# A nanobody against a coral chromo domain-containing protein

The nanobody covers a mixed surface on a chromo domain-containing protein from Astrocoeniina: helices bearing leucines, aromatic rings and charged side chains, beside a stretch near the N-terminus. Structures and effects on binding are all computed, not measured.

Target: MSDLVGFEVPKMDWTPGPDLLTRFKRFRQKCELLLDGPLKARDGTQKCKYVLLWSGDYGIDLFNTWSLTEDQQKDLKEYWKRFEDHVKPQANHILNRYYLRGLKQNNRP

Starting nanobody: EVQLVESGGGLVQAGDSLRLSCTASGRTSSRYAVAWFRQAPGKEREFVSVIILILGLTDYADSVRGRFSISADSAKNTVYLQMNSLKPEDTAVYYCAVIKDLRYFLSRRPRNYDHWGQGTQVTVSS

Computed backbone of the complex, before any changes:
Amino acid sequence: MSDLVGFEVPKMDWTPGPDLLTRFKRFRQKCELLLDGPLKARDGTQKCKYVLLWSGDYGIDLFNTWSLTEDQQKDLKEYWKRFEDHVKPQANHILNRYYLRGLKQNNRP
Amino acid sequence: EVQLVESGGGLVQAGDSLRLSCTASGRTSSRYAVAWFRQAPGKEREFVSVIILILGLTDYADSVRGRFSISADSAKNTVYLQMNSLKPEDTAVYYCAVIKDLRYFLSRRPRNYDHWGQGTQVTVSS
């Protein structure tokens, strides 16, 4: 079987913009087609590494900031959650950080 | 430029093990994929195994999966192919090769690999 015939290699486009989340969801969908198809028999560690490969240098650099445990490194759901949190609208992420910092500042001594 | 030298080939009996080495010099990068290919007389080069160094991601041709294992020692700039349970049909010249553009990782076509070693002969007698 040809190693490339019939399969588009997924590639994540990390360019900032209003479509970033939509591009991520499309990227994930393409990845899952390969992971549930020709790569179905690969183990969780291998599948996670395929997703990192397809995410490109930016995605690999993000992964290196996560400091995942060995068990987390085998769990593809952890990668999807962290990528999705990264691509969600910045305003929501900023608001969540300010809210958490506000709660910490208001903690009773 | 990267330069590759294979070693560790030889004559063994069926069922034996053998370890091949691919040592890189010159311009190397952990972002390269290093693959093993083999070519039996009268046949085309065929993919055997690949490792993507920065990820430690490995993959194998179905004919060797479970018998061969690829690994790397970055301190020595060396990629290994551990070949267990060797069969006469594993007889070939084994080549290591580098692909610099990881977009082509799923390609097992020799034409997509940028640099090649000179090869090492493995002969498995029955």
């Amino acid at each position: 079987m040809s190693d490339l015939v019939g399969f588009e290699v997924p590639k994540m486009d990390w360019t900032p913009g209003p479509d970033l989340l939509t591009r991520f969801k499309r990227f994930r969908q393409k990845c899952e087609l390969l992971l549930d198809g020709p790569l179905k028999a690969r183990d969780g560690t291998q599948k996670c590494k395929y997703v990192l490969l397809w995410s490109g240098d930016y995605g690999i650099d993000l992964f290196n900031t996560w400091s995942l445990t060995e068990d987390q490194q085998k769990d593809l759901k952890e990668y999807w959650k962290r990528f999705e949190d990264h691509v969600k609208p910045q305003a929501n992420h900023i608001l969540n950080r300010y809210y958490l910092r506000g709660l910490k500042q208001n903690n009773r001594p | 430029e990267v330069q590759l030298v294979e070693s560790g080939g030889g004559l063994v009996q069926a069922g034996d093990s053998l370890r091949l080495s691919c040592t890189a010099s010159g311009r190397t990068s952990s972002r390269y994929a290093v693959a093993w290919f083999r070519q039996a007389p009268g046949k085309e080069r065929e993919f055997v195994s690949v490792i993507i160094l920065i990820l430690g991601l490995t993959d194998y041709a179905d004919s060797v999966r479970g018998r061969f294992s690829i690994s790397a020692d970055s301190a020595k700039n060396t990629v290994y192919l551990q070949m267990n349970s060797l069969k006469p049909e594993d007889t070939a010249v084994y080549y290591c090769a580098v692909i610099k553009d990881l977009r082509y990782f799923l390609s097992r076509r020799p034409r997509n690999y940028d640099h090649w070693g000179q090869g090492t002969q493995v002969t498995v007698s029955s």

Numbering is sequential along each chain. Every change is in the binder, and each variant is compared with its parent, the best design so far.

## 1. L57->I

L57->I ranks far lower. In CDR2, leucine rests against target Q46, K49 and Y50, whereas the variant cannot be placed reliably. Isoleucine is equally hydrophobic but branches nearer the backbone, so shape probably matters here.

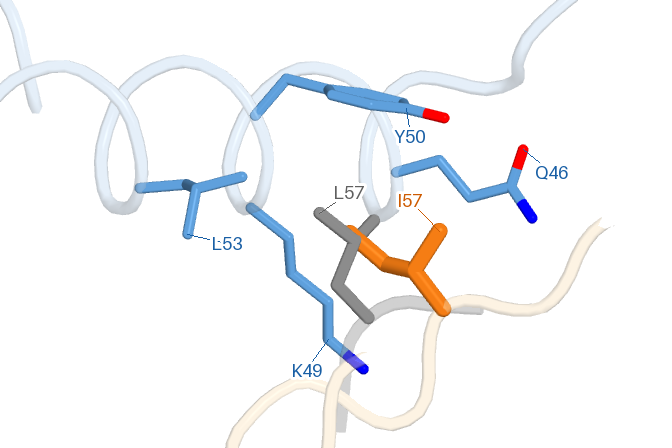
L57->I near target Q46, K49, Y50 and L53, with the old side chain gray, the new one orange and target residues blue. Only one of the repeated predictions is pictured each time, with dashes for its possible hydrogen bonds; the description keeps to bonds found in a majority of the models.

## 2. L102->P

L102->P is predicted to be highly damaging. This CDR3 leucine touches target L53, and with proline the binding mode becomes uncertain. Proline restricts the backbone, which may not suit the loop in this parent.

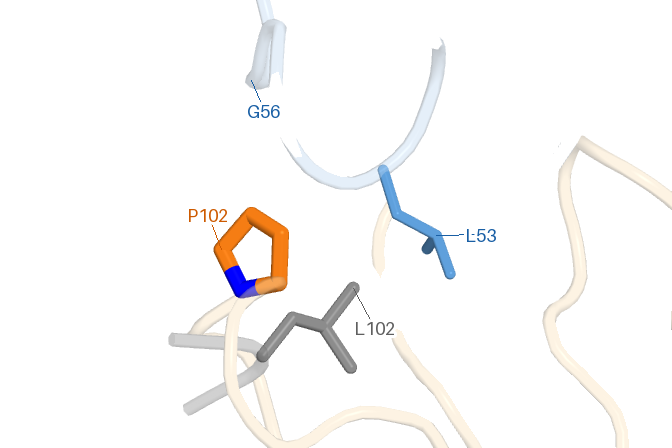
L102->P near target L53 and G56.

## 3. L102->Y + R109->Q

L102->Y + R109->Q comes out far behind in the prediction. A bulky ring replaces the leucine against target L53, while R109 only grazes target D3 and V5. Crowding is plausible, but no dependable complex emerges and neither change is isolated.

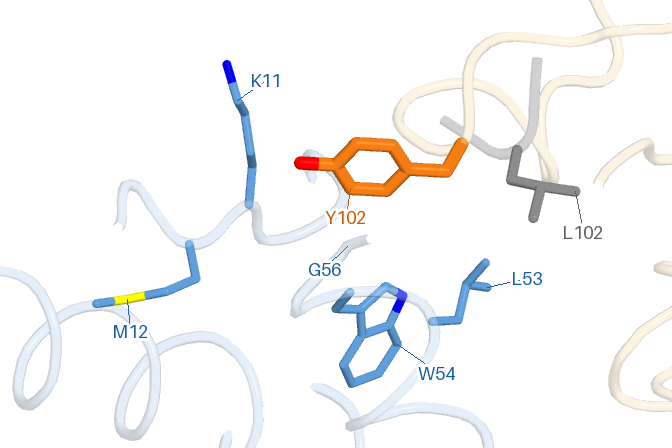
L102->Y near target K11, L53 and W54.

## 4. R31->K + L57->P

R31->K + L57->P ranks much lower. In CDR1, R31 forms salt bridges with target D57 and D61; lysine keeps the charge but has a shorter reach. Proline could distort CDR2 beside target K49 and Y50. Either might explain the uncertain placement.

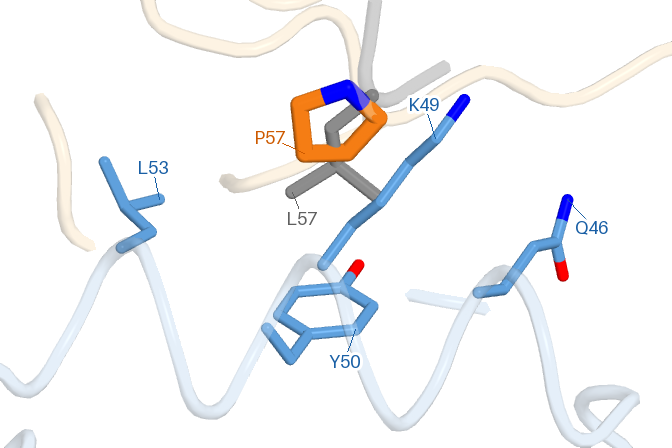
L57->P near target Q46, K49 and Y50.

## 5. L55->I + P110->A

L55->I + P110->A is predicted to be neutral, and the parent stays. Isoleucine retains contact with target L53 and I60 and leans on K49, but loses target L52 and the backbone hydrogen bond to K49. Binder L57 also leaves target Q46. Position 110 has no consistent contact either way. A similarly sized aliphatic residue appears acceptable at 55.

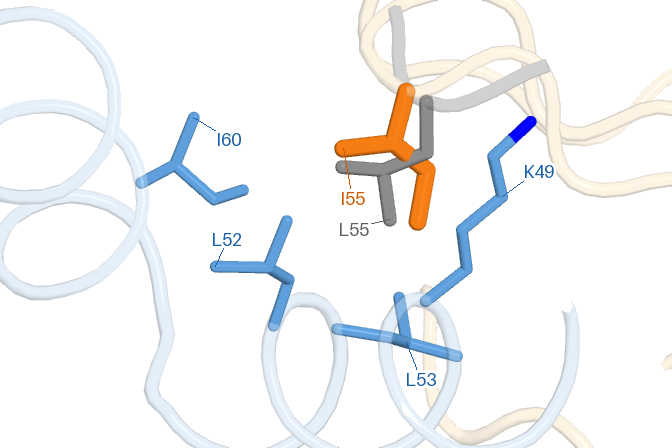
L55->I near target K49, L52, L53 and I60.

## 6. G56->Y + D59->H

G56->Y + D59->H ranks lower. Binder G56 hydrogen-bonds through its backbone to target K49, while D59 forms a salt bridge with target R42 and a hydrogen bond with Y50. Adding a ring at one site and removing the charge at the other could each disturb CDR2, and the modelled complex is unreliable.

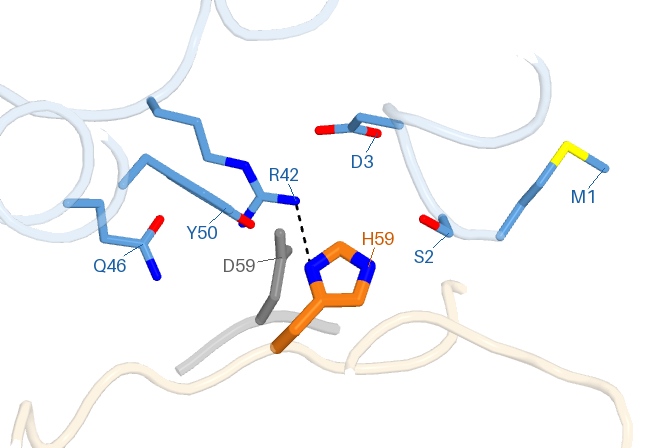
D59->H near target R42, Q46 and Y50.

## 7. R108->Q

R108->Q is predicted to be strongly beneficial and becomes the parent. The CDR3 arginine touches target D3 but sits near the like-charged target R42. Neutral glutamine instead hydrogen-bonds to the backbone of target M1 and S2, and binder F47 and D59 gain contact with M1. Relieving repulsion and securing the N-terminus probably both help.

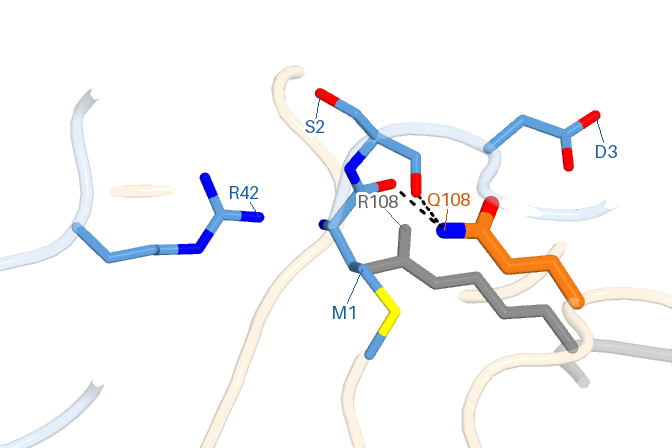
R108->Q near target M1, S2, D3 and R42.

## 8. D59->M + Q108->H

D59->M + Q108->H ranks far lower. Methionine touches target Y50 but gives up the hydrogen bond to it and the salt bridge to target R42. Histidine merely brushes target S2, losing glutamine's backbone bonds. Binder F47, L57 and L106 also shed contacts, suggesting that the polar links help seat the wider interface.

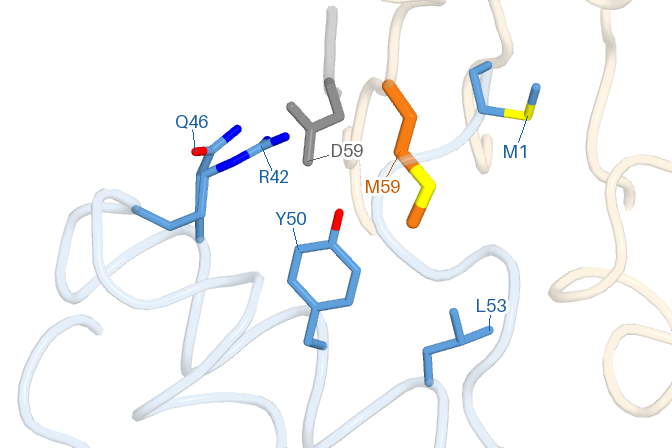
D59->M near target M1, R42 and Y50.

## 9. V50->R + L102->N

V50->R + L102->N comes out behind in the prediction. Valine skims target M1 and leucine meets target L53, but neither replacement finds a lasting partner. Although binder L106 gains contact with L53, F47 loses target M1 and D59 loses its hydrogen bond to target Y50. Polar side chains may be poor substitutes beside these hydrophobic residues.

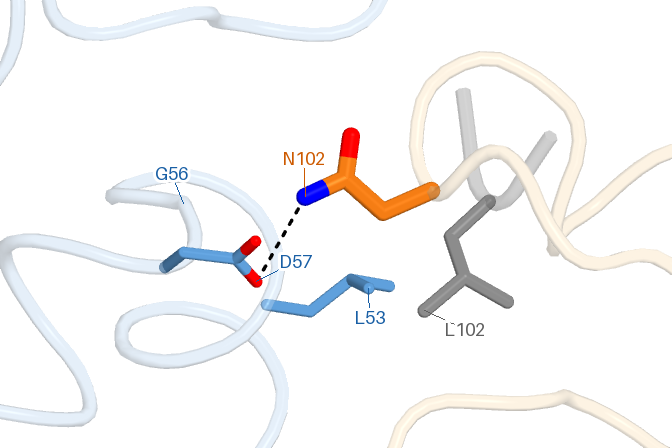
L102->N near target L53, G56 and D57.

## 10. R31->E + L106->R

R31->E + L106->R is predicted to be severely deleterious. Glutamate puts a negative charge where arginine paired with target D57, and the new CDR3 arginine puts a positive one where leucine lay against target L4 and Y50. Both look unsuitable, though the variant's orientation is too uncertain to apportion blame.

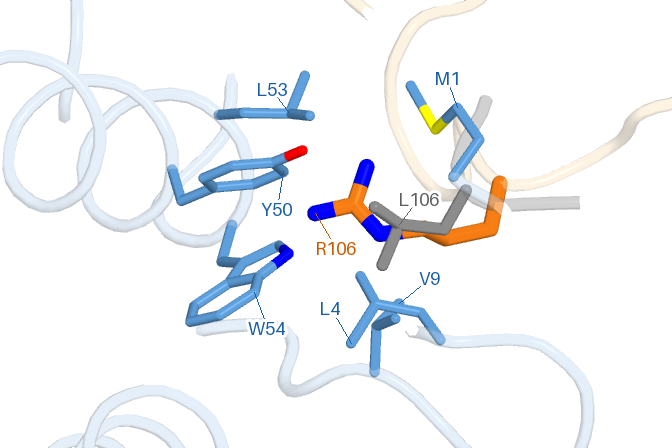
L106->R near target L4, V9, Y50 and W54.

## 11. I52->L + L55->A

I52->L + L55->A ranks much lower, with no trustworthy binding mode. Binder I52 only grazes target L53 in this parent, whereas L55 nestles among target L52, L53 and I60. Alanine would leave that hydrophobic patch underfilled, a likely but untested cause.

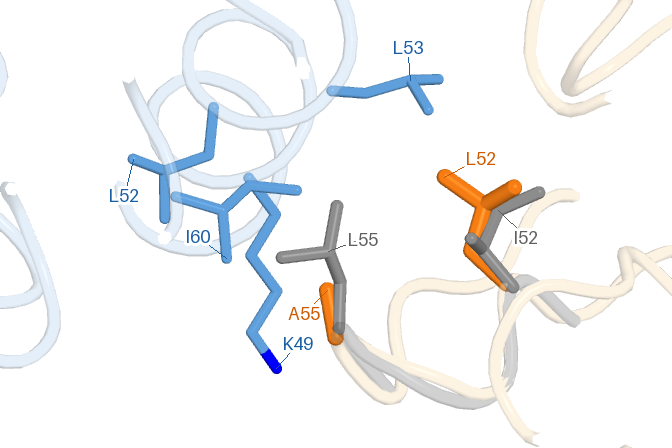
L55->A + I52->L laid onto the parent's pose, near target K49, L52, L53 and I60.

## 12. L106->Q + Y113->F

L106->Q + Y113->F comes out ahead in the prediction and is carried forward. Residue 106 trades target L4 and Y50 for V9 and K11, while 113 makes no regular contact in either form. Binder Q108 loses its bond to target M1. An uncharged polar side chain may suit this partly polar edge, but an indirect contribution from F113 remains possible.

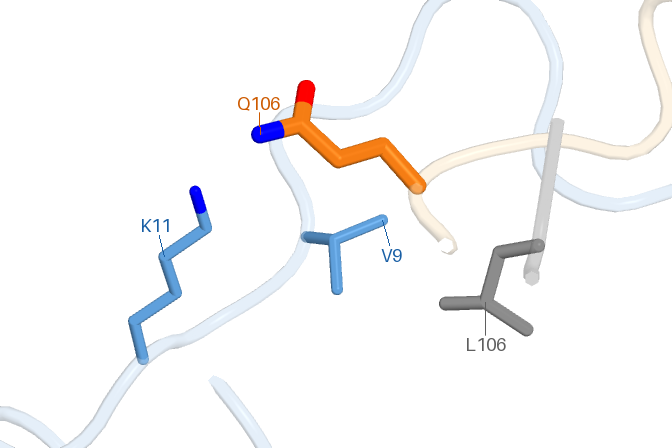
L106->Q near target V9 and K11, with the old binder laid onto the new pose.

## 13. G56->R + L57->T

G56->R + L57->T is predicted to be very damaging, and the variant docks without certainty. Arginine brings bulk and like charge to a position bonded to target K49. Threonine offers target Y50 less hydrophobic surface than leucine and, like isoleucine, branches close to the backbone. Either could unseat CDR2.

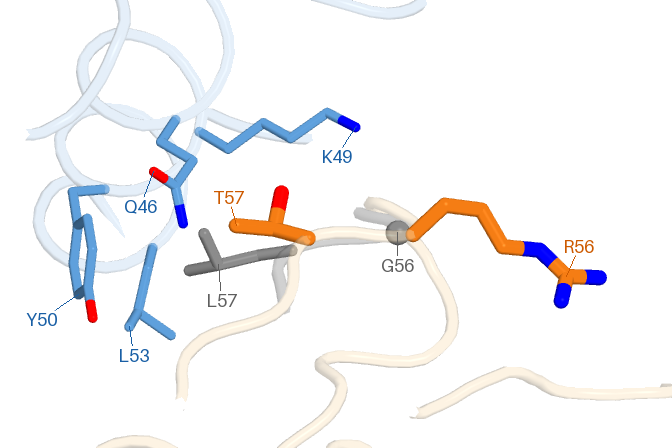
L57->T + G56->R laid onto the parent's pose, near target Q46, K49, Y50 and L53.

## 14. I52->V + L102->P

I52->V + L102->P ranks higher and becomes the parent. Valine meets target L53, which isoleucine no longer touches consistently, and proline preserves leucine's contact with it. Binder L57 shifts from target Q46 to L53, and framework D62 gains hydrogen bonds to target M1 and S2.

Proline alone ranks far lower in variant 2, so its effect evidently depends on context. The smaller valine or the intervening changes may accommodate it; the contacts do not say which.

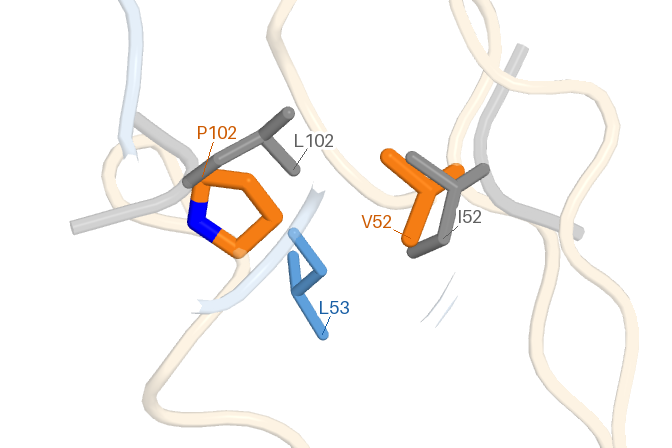
L102->P + I52->V beside target L53.

## 15. R103->G + Y104->I

R103->G + Y104->I ranks lower. In CDR3, arginine lies along target K11, L53 and W54, and tyrosine both touches and hydrogen-bonds to K11. Glycine keeps only a faint contact with L53, and isoleucine has no stable partner. Binder Q106 also loses a hydrogen bond to target W54. The original side chains' reach seems to matter, despite R103's like charge with K11.

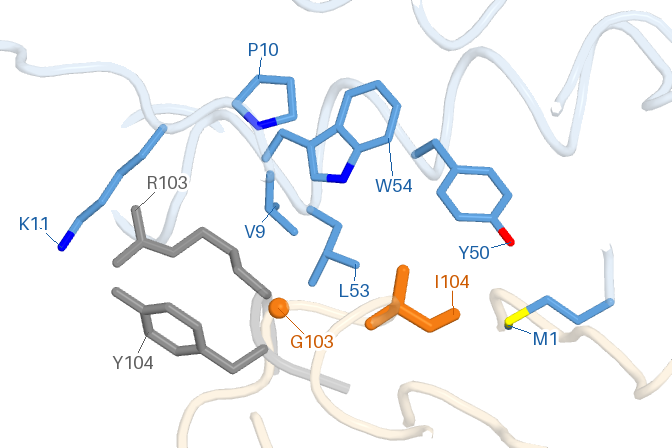
R103->G + Y104->I near target K11, L53 and W54.

## 16. L55->Y

L55->Y comes out far behind in the prediction, without a reliable placement. Leucine fits against target L52, L53 and I60. Since isoleucine is tolerated, tyrosine's large, polar-tipped ring probably exceeds what this patch accepts.

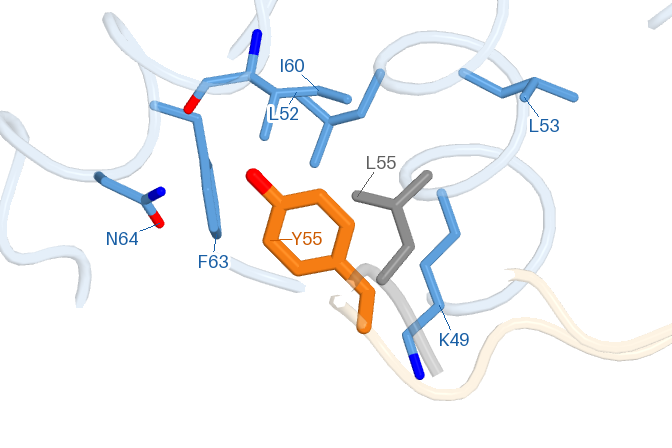
L55->Y laid onto the parent's pose, near target K49, L52, L53 and I60.

## What the target wants

The best design is variant 14, carrying I52->V + L102->P + L106->Q + R108->Q + Y113->F. It ranks far above the start, with a confidently predicted interface.

Final nanobody: EVQLVESGGGLVQAGDSLRLSCTASGRTSSRYAVAWFRQAPGKEREFVSVIVLILGLTDYADSVRGRFSISADSAKNTVYLQMNSLKPEDTAVYYCAVIKDPRYFQSQRPRNFDHWGQGTQVTVSS

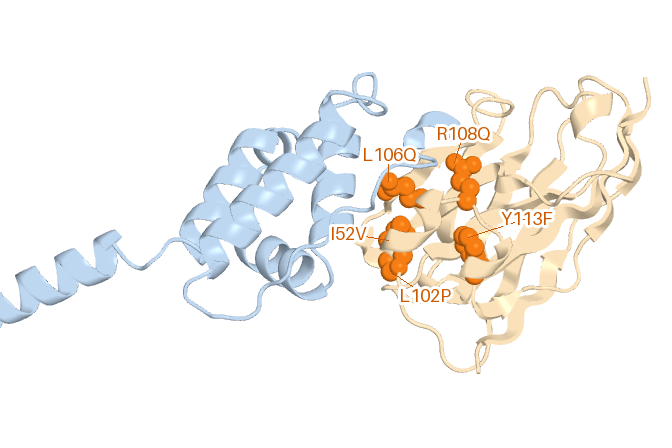
The whole final complex, with the target pale blue, the binder pale orange and side chains that differ from the start as orange spheres.

The predictions favor hydrophobic contact around target L53, supplied by binder V52, L55, L57, P102 and F105. Position 55 suits a medium aliphatic side chain and 57 suits leucine, while P102 is favored only in its final context. Binder G56 and T58 add backbone hydrogen bonds to target K49 and Q46.

Around this core, they favor complementary polar groups: binder R31 against target D57 and D61, D59 against target R42 and Y50, and neutral Q108 with D62 at the target's N-terminus. Binder R103, Y104 and Q106 cover the edge around target K11 and W54. Several of these preferences rest on paired changes and remain tentative.

The predictions argue against arginine at 108, tyrosine at 55 and isoleucine at 57 and, less directly, against shrinking 55, enlarging 56 or removing the matched charges at 31 and 59.